Side-chain replacements in a nanobody against a bacterial monooxygenase

The target was a monooxygenase from Alphaproteobacteria, or possibly one domain of it. Its site was largely helical, mixing charged side chains with proline, methionine and tryptophan.

Target sequence: MILKIYLIKLVLAYLVKNLLRGGSKLFVVIVKFKIPDDLNSNDIKKKFQETAPMYQETTGLIRKNYLLNKDKNIAGGVYIFDNSKNAHVWFDQSRIKWLTERYSEPEVSYFYSPVEVNNSDNKINIS

Starting nanobody sequence: QWQLVESGGGLVQAGGSLRLSCTASGFTFSKAFLGWYRQTAGNEREWVAFIFTDDSTTYADSVKGRFTISRDNAKNTVYLQMNSLKPEDTAVYYCAAYSYDENRKSWGQGTPVTVSS

All structures and binding effects were predicted by computer, and none was measured. Residues are numbered sequentially along each chain, not by an antibody scheme. Each mutant was made from the running best, initially the starting nanobody, and compared with it.

Where T to E at position 58 and Y to I at position 98 were made together, predicted affinity slipped. The binder's T58, in CDR2, had hydrogen-bonded to target R95, and its Y98, in CDR3, had rested against target P53. Glutamate might seem a natural partner for arginine, but the mutant could not be placed reliably on the target, and neither replacement could be blamed alone.

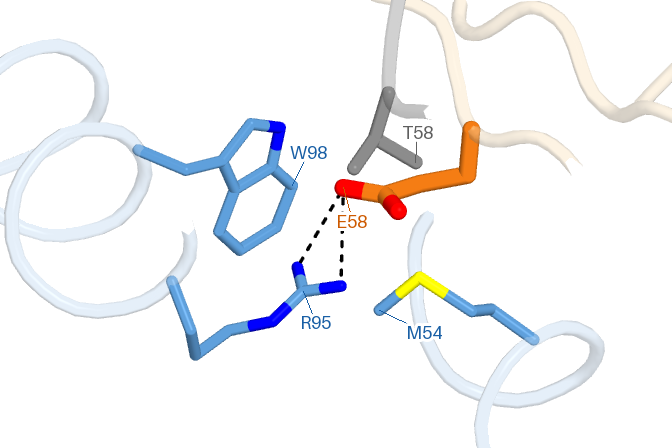
T to E at position 58, with the old side chain gray, the new one orange, and target M54, R95 and W98 blue. Dashes in these pictures mark polar contacts in a single prediction; the text follows the consensus of the predictions, so the two can differ.

With F to I at position 50 and D to Y at position 54, recognition of the target was predicted to deteriorate. In CDR2, F50 had touched target M54, while D54 had formed a salt bridge with target R102 despite lying near the like-charged E50. Tyrosine would remove both attraction and repulsion, but without a dependable structure the cause stayed open.

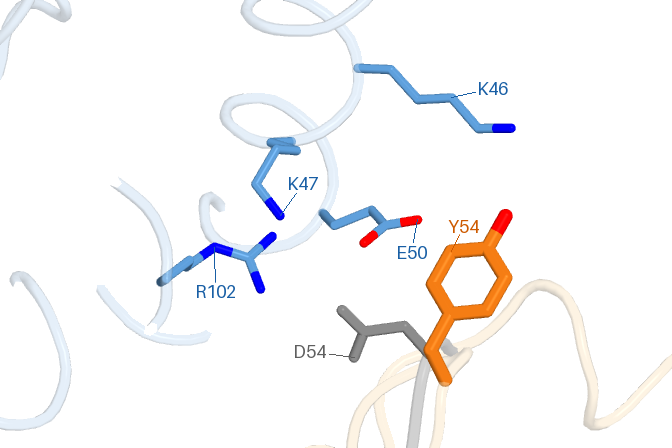
D to Y at position 54, laid onto the earlier pose, with target K46, K47, E50 and R102.

The mutant combining F to G at position 33, L to M at position 34 and Y to I at position 100 was a stronger predicted binder and became the running best. In CDR1, glycine gave up F33's contacts with target P53 and M54, while position 34 had no lasting contact before or after. I100 lay against target Q49 and E50, its backbone hydrogen-bonding to Q49. Elsewhere, binder Y37 gained a hydrogen bond to the backbone of target P53, binder W47 reached M54, and binder F50 shifted from M54 to P53. The binder's D54 no longer sat near target E50, although its K105 lost a salt bridge to E57. Removing bulk may have let the interface resettle, but no single replacement could take the credit.

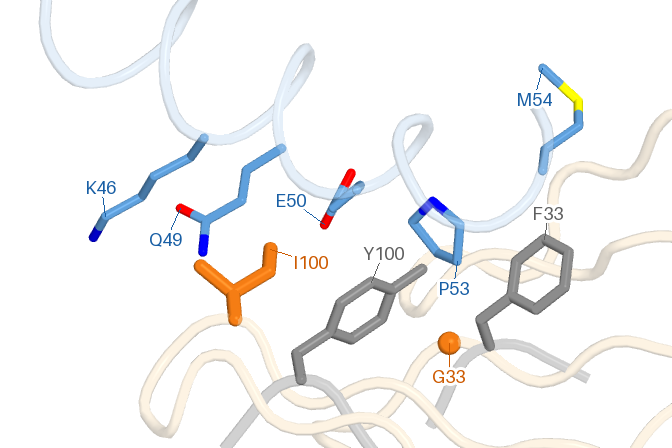
Y to I at position 100 and F to G at position 33, with target K46, Q49, E50, P53 and M54.

Adding G to T at position 33 and F to I at position 50 made modelled binding tighter, and both were carried forward. T33 only grazed target E50, and I50 sat against target M54, whereas phenylalanine had met P53. Binder T53 gained packing against E50, while Y37 lost its hydrogen bond. The same I50 had appeared in a losing pair, a reminder that a combined result does not judge each member.

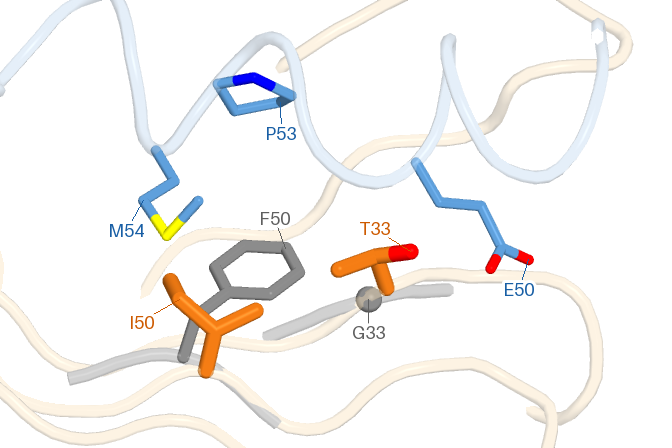
F to I at position 50 and G to T at position 33, with target E50, P53 and M54.

For I to Y at position 100, the prediction was that binding went up, so the original tyrosine returned to the running best. It kept isoleucine's contacts with target K46 and Q49, though not E50, and binder Y98 gained a hydrogen bond to Q49. The ring may have suited those long side chains while helping to position its neighbor.

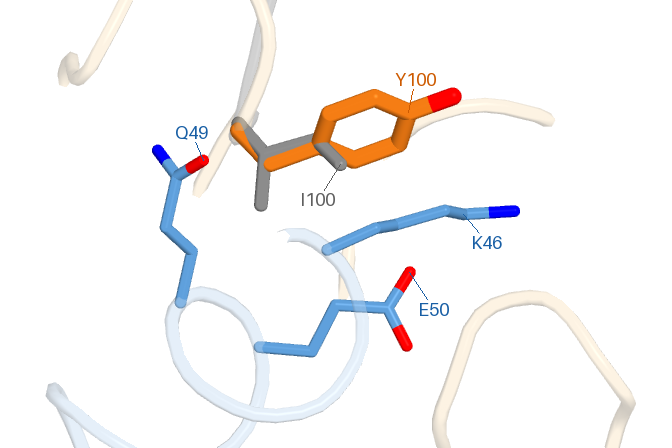
I to Y at position 100, with target K46, Q49 and E50.

Where Y to E at position 98 was made, computed affinity fell steeply. The tyrosine had hydrogen-bonded to target Q49 and lain across Q49, E50 and P53. No trustworthy placement emerged for the mutant, but glutamate plausibly sacrificed that broad contact and brought negative charge near E50.

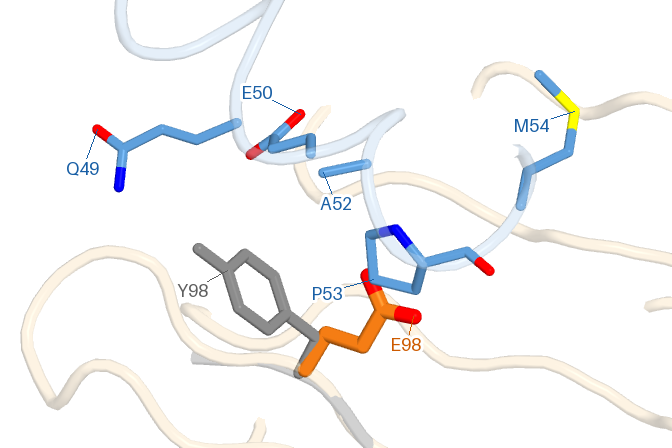
Y to E at position 98, laid onto the earlier pose, with target Q49, E50, A52, P53 and M54.

With F to D at position 52 and T to R at position 53, recognition was expected to deteriorate sharply. The binder's F52 had nestled among target E50, T51, W98 and R102, and its T53 had hydrogen-bonded to E50. The mutant's position was uncertain, and losing either the ring or the small hydroxyl-bearing side chain could have mattered.

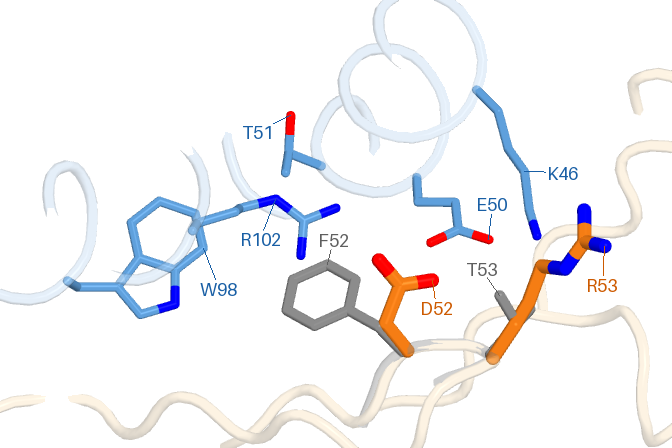
F to D at position 52 and T to R at position 53, laid onto the earlier pose, with target K46, E50, T51, W98 and R102.

As a variant of the running best, T to A at position 33 was a far weaker predicted binder. Both residues merely brushed target E50, so the contacts did not explain the loss. Threonine may have supported the shape of the nearby loops.

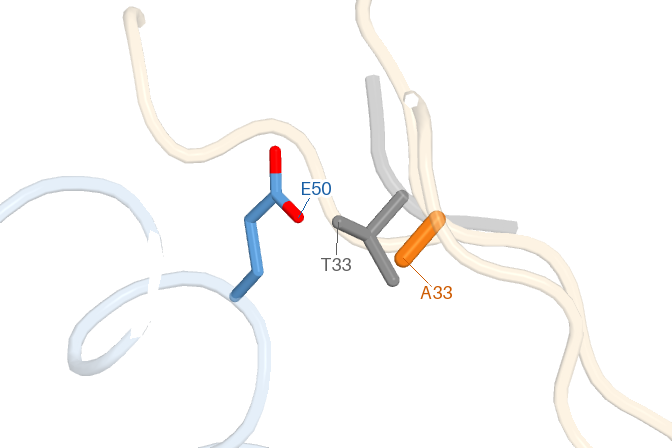
T to A at position 33, with target E50.

Adding T to I at position 58 tightened predicted binding, and this mutant became the running best. Threonine had hydrogen-bonded to target R95 and touched W98, whereas isoleucine packed against M54, R95 and W98. A larger nonpolar surface, suited to methionine, tryptophan and the carbon stem of arginine, apparently outweighed the lost bond.

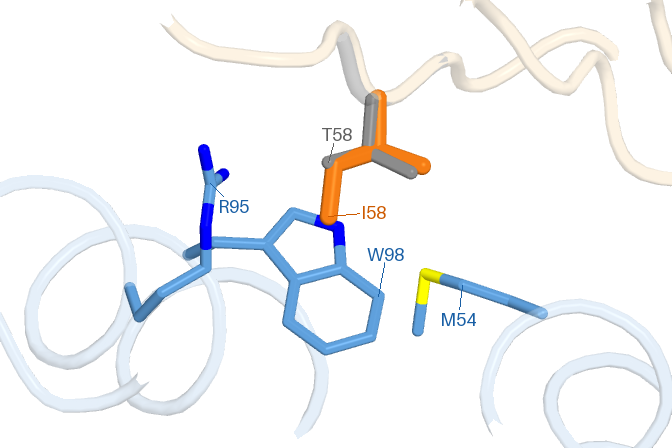
T to I at position 58, with target M54, R95 and W98.

For S to I at position 56, computed binding was far down. This CDR2 serine had skimmed target R102, and isoleucine made only glancing contact with target W98 and E101. The salt bridge between framework R45 and target E57 also disappeared, suggesting that the added bulk disturbed the wider fit.

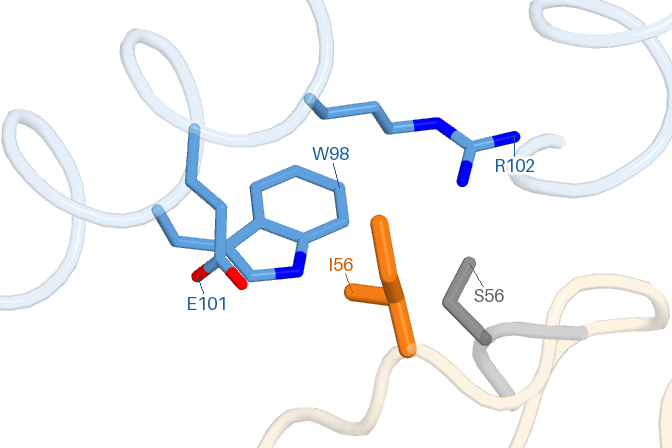
S to I at position 56, with target W98, E101 and R102.

Where I to V at position 58 was made, modelled affinity dropped. Valine, one carbon smaller, still reached target W98 but no longer M54 or R95. Binder R45 also lost its salt bridge to target E57, and binder W107 its packing there. Reach therefore seemed to matter as well as nonpolar character.

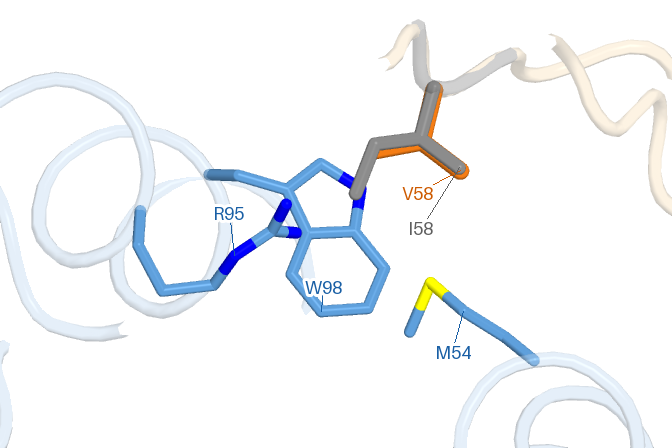
I to V at position 58, with target M54, R95 and W98.

With F to Y at position 52, Y to P at position 59 and Y to T at position 98, predicted recognition deteriorated greatly. These replacements altered two well-packed binder rings, along with Y59, whose backbone had hydrogen-bonded to target R95. Proline could have distorted that backbone, but no reliable complex was obtained and the effects could not be separated.

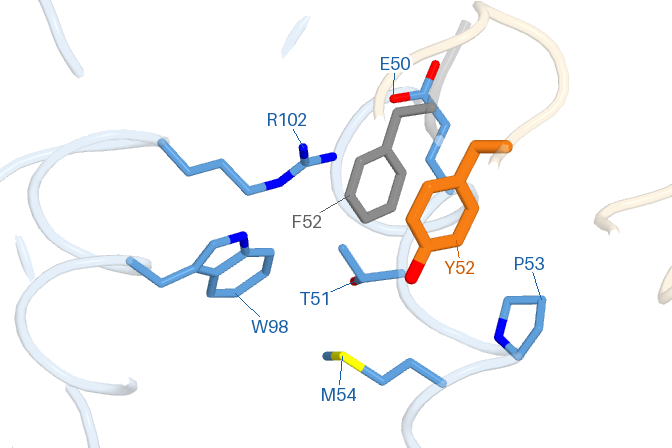
F to Y at position 52, with target E50, T51, P53, M54, W98 and R102.

The mutant carrying F to L at position 52 was a much weaker binder in the prediction. Of the ring's target partners, E50, T51, W98 and R102, leucine retained only E50. The binder also lost the R45 salt bridge, I58's contact with target R95 and Y98's with E50. Hydrophobicity alone appeared insufficient, probably because spanning this patch took a broad, flat ring.

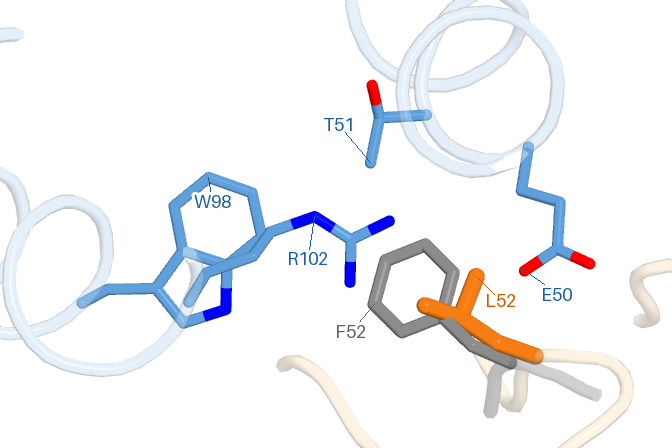
F to L at position 52, with target E50, T51, W98 and R102.

Adding T to K at position 33 and K to L at position 105 made expected binding much weaker. T33 had sat at the edge of target E50, while K105 in CDR3 had leaned on target P53 and hydrogen-bonded to Q56. Lysine may have crowded position 33, and leucine's side chain cannot hydrogen-bond, but there was no credible structure to check either idea.

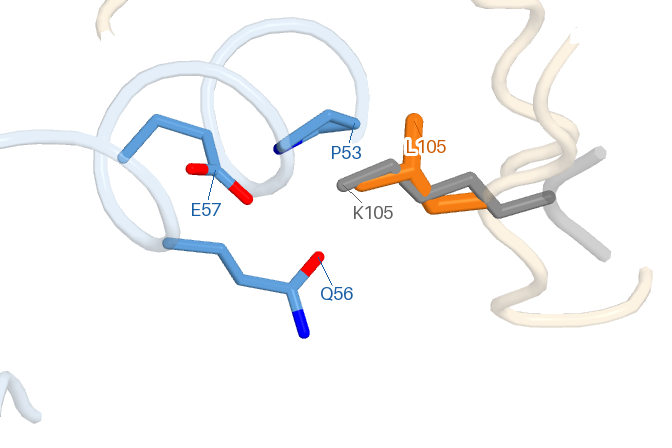
K to L at position 105, laid onto the earlier pose, with target P53, Q56 and E57.

For F to Y at position 52, T to I at position 53 and K to R at position 105, predicted binding was steeply down. Two replacements were conservative, yet all three altered residues in contact with the target, and isoleucine lacked the hydroxyl that T53 had probably offered target E50. The mutant could not be positioned with confidence, leaving the cause unresolved.

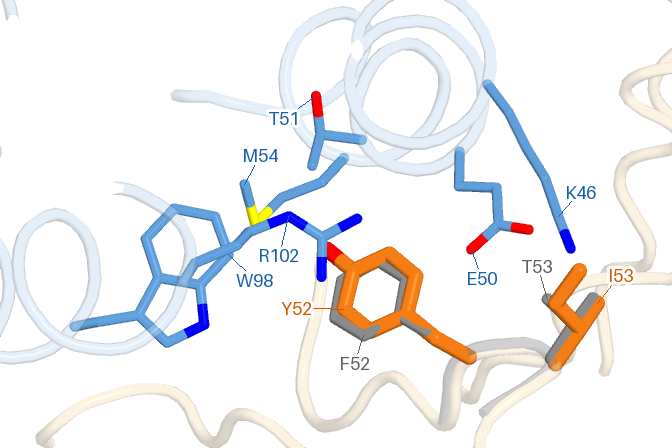
F to Y at position 52 and T to I at position 53, laid onto the earlier pose, with target K46, E50, T51, M54, W98 and R102.

The overall best was the mutant that introduced I58, differing from the start by T33, M34, I50 and I58. It was predicted to bind far better than the starting nanobody, with moderate confidence in its modelled interface.

Final nanobody sequence: QWQLVESGGGLVQAGGSLRLSCTASGFTFSKATMGWYRQTAGNEREWVAIIFTDDSTIYADSVKGRFTISRDNAKNTVYLQMNSLKPEDTAVYYCAAYSYDENRKSWGQGTPVTVSS

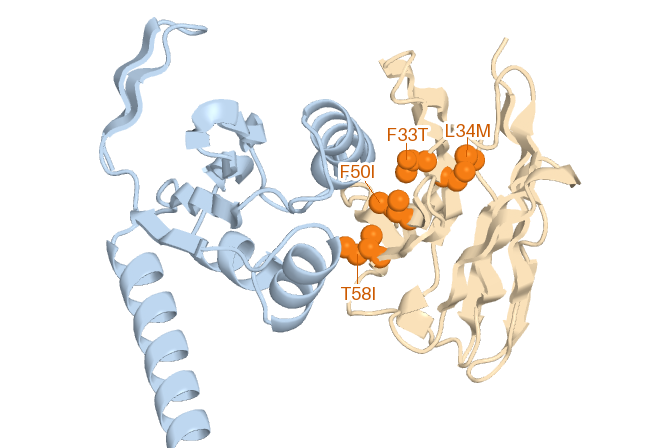
The whole final complex, with the target pale blue, the binder pale orange, and side chains differing from the start as orange spheres.

The predictions favored a binder that covered target M54 and W98 with well-fitted nonpolar side chains: phenylalanine at 52 and isoleucine at 58, alongside W47 and I50, the latter never tested alone. They favored tyrosines at 98 and 100 against the target helix running from K46 to P53, and threonine at 33 despite its faint contact. Polar links surrounded this core, joining binder R45, T53 and K105 to target E57, E50 and Q56 respectively, though their individual worth was not isolated. The clearest things to avoid were leucine at 52, glutamate at 98, isoleucine at 56 or 100, and trimming position 33 to alanine or position 58 to valine.